# Reshaping a helical minibinder against Rpo11

The starting design was a 93-residue helical minibinder resting against Rpo11, a DNA-directed RNA polymerase subunit from Candidatus Micrarchaeota. All structures and binding effects here came from computation, and none was measured.

Target sequence: MEVKVLAKEKNVLELELEGGDRSLAQVIAERLNQEKDVDFAAYKVDHPLVSDPRLYVRTKKGDPVKLVLDTLKEIKKEVADFRKQFVEISK

Starting binder: GSIFKILKSLFKHGPSRFSRRFIRRIFKELGIEDDDDDLDEDDLLDAIEKSEDHDDDDDDEAEKRRKRVEDSLDEFDKSLDKIEDKLEKIDDS

The binder's helix 4 ran along a hydrophobic stretch of the target, from F86 past V79 and L24 to L69, with salt bridges to target K76 and R83 alongside. Helix 1 covered target F82, F86 and I89, while helix 2 reached V27, F82 and the acidic D21 and E30.

Every swap below was made in the binder and compared with the parent sequence, the best design up to that round.

## Round 1: G14→N

G14, in the loop after helix 1, had no lasting contact with the target. As I read the prediction, G14→N was a gain for binding, and it entered the parent sequence.

N14 hydrogen-bonded to target Q85, and binder I6 and L10 gained contact with target F86. The small amide may have helped seat helix 1.

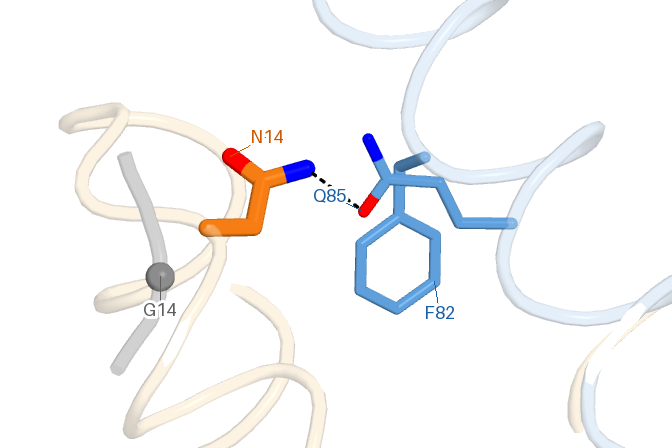
G14→N near target F82 and Q85, with the old side chain gray, the new one orange and target residues blue. These views use one predicted model apiece and draw its polar contacts as dashes; the description keeps to bonds found in a majority of the models.

## Round 2: I3→R, L7→A, L73→E

I3 and L7 leaned on target F86, and L73 on target F82 and R83. With these swaps applied, predicted binding went down, so they were dropped.

R3 and A7 lost touch with the target, while E73 kept its neighbors. Uncovering an aromatic patch and placing a charge beside it could both have contributed.

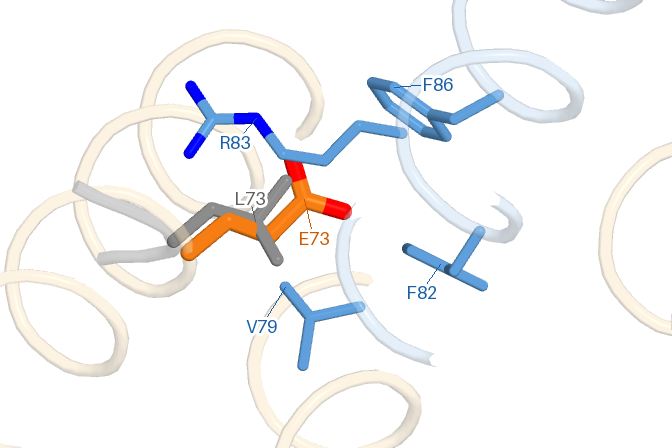
L73→E with target V79, F82, R83 and F86.

## Round 3: N14→R

N14 held the hydrogen bond to target Q85. Predicted affinity after N14→R was reduced, and asparagine stayed.

R14 found no stable partner. Like glycine, it lacked the bond to Q85, suggesting that the short amide suited this loop.

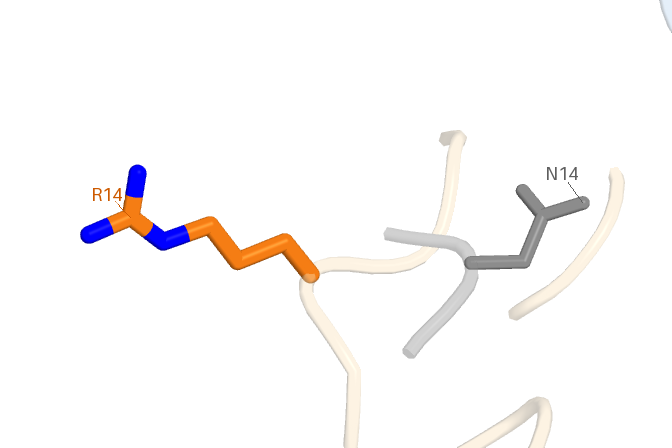
N14→R, with the old binder laid onto the new pose and no target residue close enough to draw.

## Round 4: L10→A, V69→I, L87→T

L10 spanned target F82, Q85, F86 and I89. V69 touched target F86, and L87 nestled among target L15, V65, V68 and L69. The predicted call on this trio was weaker binding, and the parent sequence stood.

A10 reached only F82, T87 lost L15, and I69 kept F86. Shortening the leucines probably left hydrophobic surface poorly covered, though neither swap was tested alone.

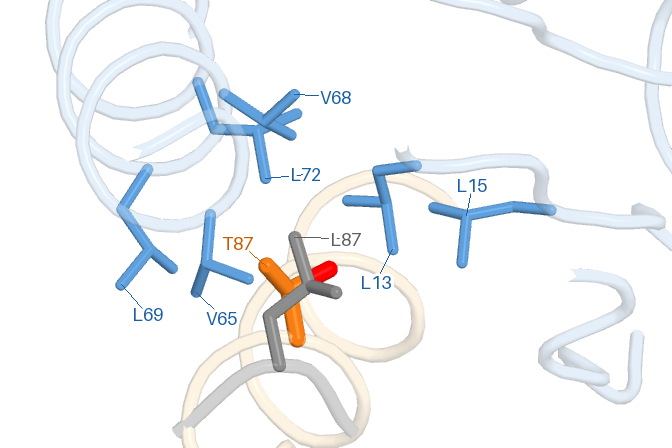
L87→T with target L13, L15, V65, V68, L69 and L72.

## Round 5: L73→H

L73 lay against target F82 and R83. The way I saw it, L73→H was a large predicted loss, and it was discarded.

H73 kept those neighbors and added target F86, but binder L7 slipped off that residue. A rigid, polar ring probably fitted this greasy patch less well than an aliphatic chain.

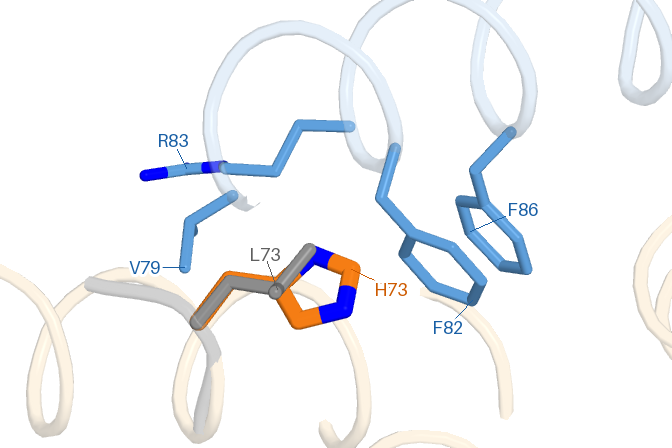
L73→H with target V79, F82, R83 and F86.

## Round 6: R17→N, R21→L, S79→D

R17 and R21 both formed salt bridges with target E30, and R21 also touched target Q26 and V27. S79 met target M1. When all three were swapped, computed binding went up, giving a new parent sequence.

N17 only grazed the target, L21 retained Q26 and V27, and D79 added target L24. Binder R20 took over the bridge to E30, which may have freed position 21 for a hydrophobic side chain beside V27.

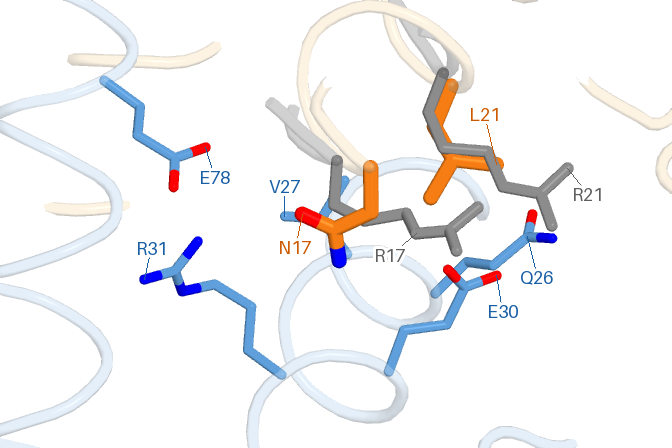
R21→L and R17→N with target Q26, V27, E30, R31 and E78.

## Round 7: H13→K, E33→K, D42→K

H13 brushed target Q85, while E33 and D42 had no persistent contacts. Modelled affinity after these swaps improved, and all were carried forward.

K13 still only brushed Q85, and the other lysines engaged nothing. Elsewhere, binder R24 gained a hydrogen bond to target Q26, though it also approached the like-charged target R22. The lysines' own contacts did not explain the gain.

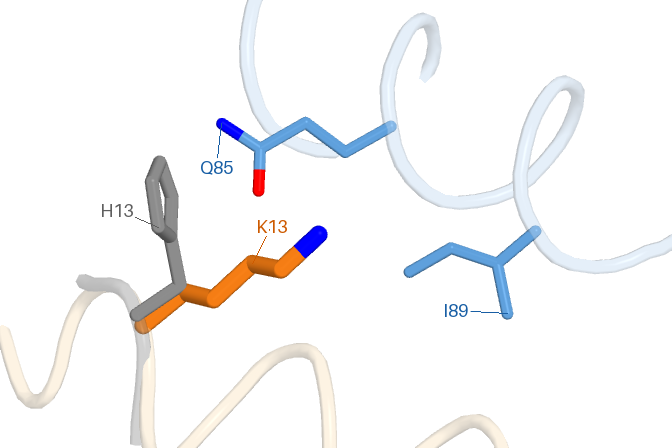
H13→K with target Q85 and I89.

## Round 8: L10→F, L21→F, R25→M

L10 covered target F82, Q85, F86 and I89, L21 met target Q26 and V27, and R25 lay against target D21 and S23. Here the prediction called for much weaker binding, so the set was rejected.

F10 retained only F82, F21 shifted to S23 and V27, and M25 disengaged. Binder F18 also lost target V79 and F82. The added rings may have disturbed the seating of both helices, although losing the arginine could also have mattered.

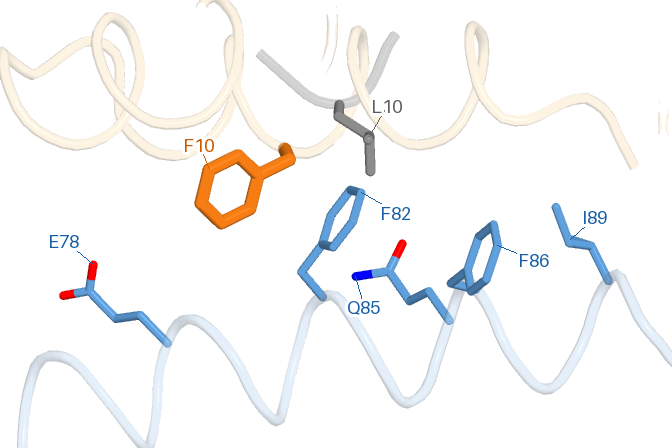
L10→F with target E78, F82, Q85, F86 and I89.

## Round 9: N17→Y, L73→W, F76→V

In the current parent sequence, N17 hydrogen-bonded to target E30, L73 met target F82 and R83, and F76 covered target L24, V27 and V79. I read the result as a large loss in predicted binding, and nothing was kept.

Y17 moved to target R31, W73 added target F86, and V76 merely skimmed V79. A gap at 76 and another ring at 73 were both plausible causes.

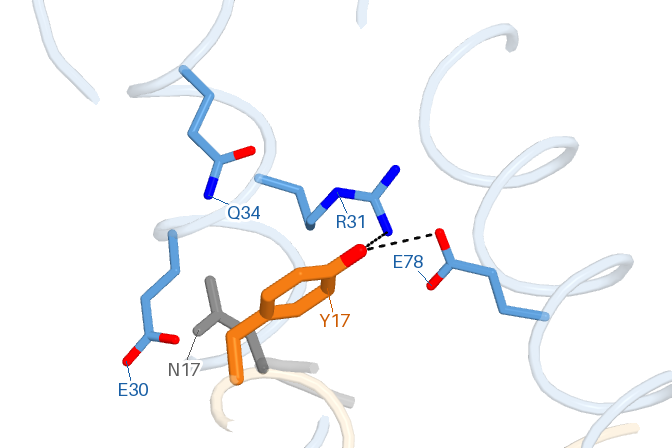
N17→Y with target E30, R31, Q34 and E78.

## Round 10: D74→I, D77→E, K86→P

D74 formed a salt bridge with target R83, D77 touched target V79, and K86 touched target V3. With these swaps in place, predicted binding stayed about flat, and the parent sequence remained.

I74 hardly reached R83, but E77 bridged to it, perhaps compensating. P86 still met V3. Proline usually strains a helix, though one this near the end may have cost little.

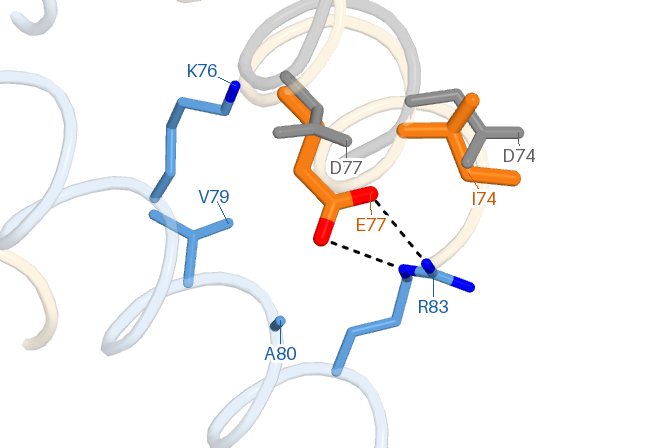
D77→E and D74→I with target K76, V79, A80 and R83.

## Round 11: F18→I

F18 sat among target V27, E78, V79 and F82. Predicted affinity after F18→I was sharply reduced, so phenylalanine stayed.

I18 kept the other neighbors but lost F82, and binder R20 and R24 lost their polar links to target E30 and Q26. The aromatic ring probably supplied the reach needed to anchor helix 2.

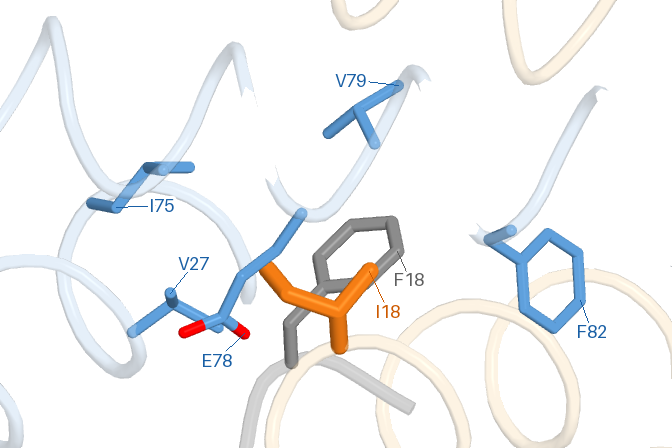
F18→I with target V27, I75, E78, V79 and F82.

## Round 12: D81→Y, I83→A, I90→T

D81 paired with target K76, I83 contacted target M1, V3, L17, L24 and L72, and I90 met target V5 and K8. The predicted call was little change in binding, and the swaps were not adopted.

Y81 disengaged, A83 kept only L72, and T90 only K8. New hydrogen bonds from binder S16 and N17 to target E78 and R31 may have compensated, but the contacts did not clearly explain such tolerance.

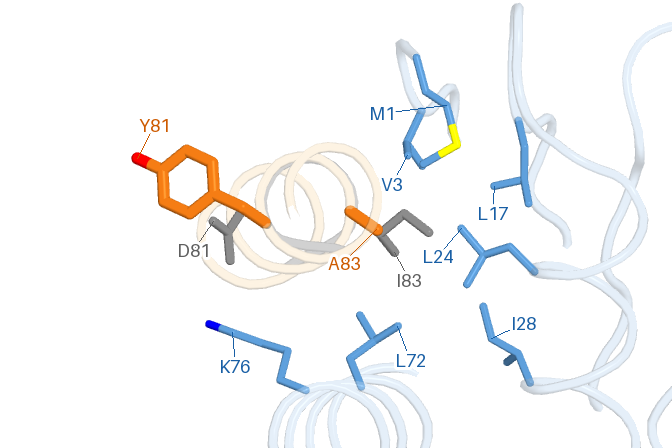
I83→A and D81→Y with target M1, V3, L17, L24, I28, L72 and K76.

## Round 13: D46→K

D46, in helix 3, had no regular partner on the target. To my eye, D46→K was a non-event for predicted binding, and it was left out.

K46 was equally detached, so adding positive charge away from the interface did not seem to be a general recipe.

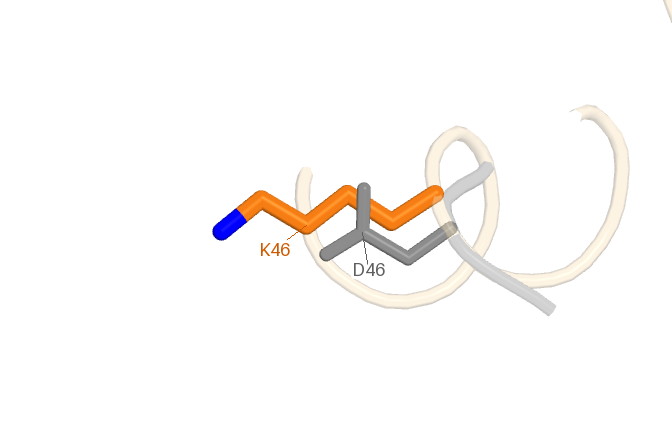
D46→K, with no target residue close enough to draw.

## Round 14: S16→T, L21→V, R66→I

S16 grazed target E78, L21 touched target Q26 and V27, and R66 rested on target F86. Once these were swapped, computed binding held roughly level, and the parent sequence was retained.

T16 still grazed E78, V21 added target S23, and I66 added target S90. Each kept its old neighbors, which may explain the tolerance.

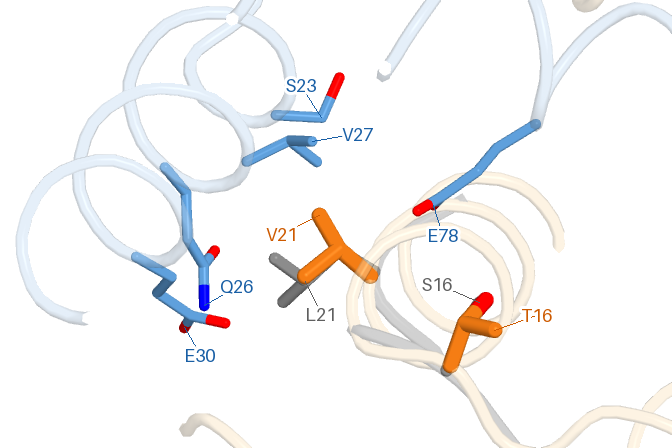
L21→V and S16→T with target S23, Q26, V27, E30 and E78.

## Round 15: L80→F

L80 lay against target L24, I75 and K76. Modelled affinity after L80→F was essentially unchanged, and leucine stayed.

F80 gave up K76 and reached target I28 and V79, while binder F18 lost target V27 and E78. The larger ring seemed to trade packing in one place for packing in another.

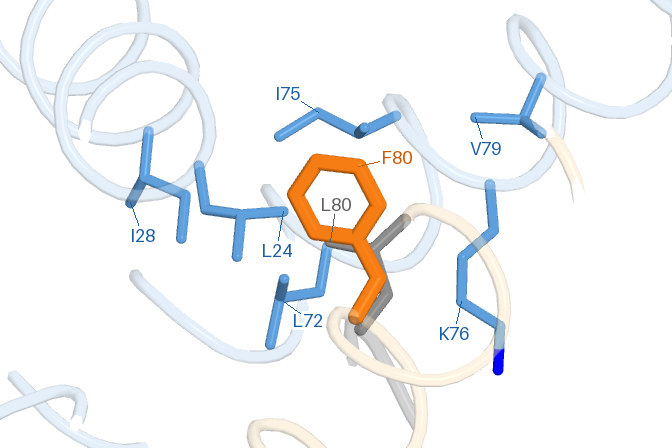
L80→F with target L24, I28, L72, I75, K76 and V79.

## Round 16: S9→I, L73→I, K86→F

S9 skimmed target I89, L73 met target F82 and R83, and K86 touched target V3. The prediction for this combination was enhanced binding, and it became the parent sequence.

I9 settled against I89, I73 added target F86, and binder F86 covered target V3 and V5. Broader hydrophobic coverage probably helped, though no swap could be credited alone. Histidine and tryptophan at 73 had also reached target F86, so that contact was not sufficient in itself.

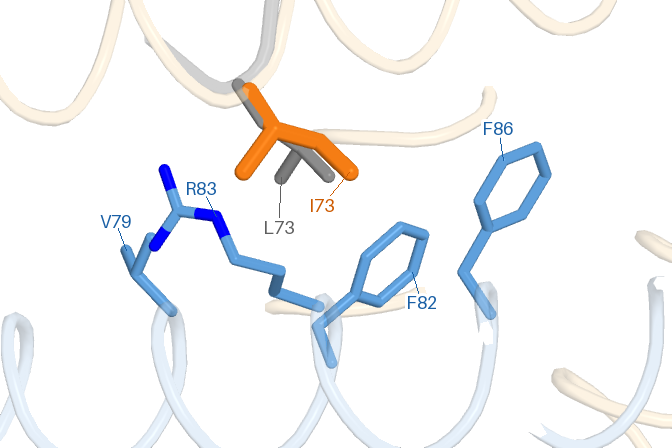
L73→I with target V79, F82, R83 and F86.

## The resulting design

The best design combined the swaps from rounds 1, 6, 7 and 16. Its predicted binding was far better than the starting design's, and its interface was modelled with confidence.

Final binder: GSIFKILKILFKKNPSNFSRLFIRRIFKELGIKDDDDDLDEKDLLDAIEKSEDHDDDDDDEAEKRRKRVEDSIDEFDKDLDKIEDFLEKIDDS

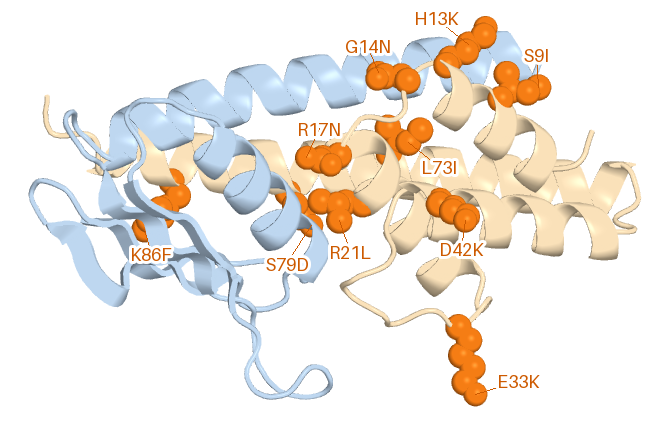
The whole final complex, with the target pale blue, the binder pale orange and side chains that differ from the start as orange spheres.

## What this target wants

The predictions favored close hydrophobic coverage of target F82, F86 and I89, continuing across V79, V27 and L24. The clearest preferences were phenylalanine at binder 18, leucine or isoleucine at 73, and asparagine at 14, although its bond to target Q85 came and went in later models.

Grouped swaps gave weaker support for keeping binder I3, L7, L10, F76 and L87, for leucine or valine at 21, and for hydrophobic residues at 9 and 86. Around the rim, the favored design paired binder R20 and R25 with target E30 and D21, and binder D74, D81 and E84 with target R83 or K76.

The predictions argued against rings or charge at binder 73, isoleucine at 18 and arginine at 14, and less firmly against shrinking 76 or replacing L10 with alanine or phenylalanine. Extra bulk at 80 and a charge reversal at 46 brought no predicted benefit.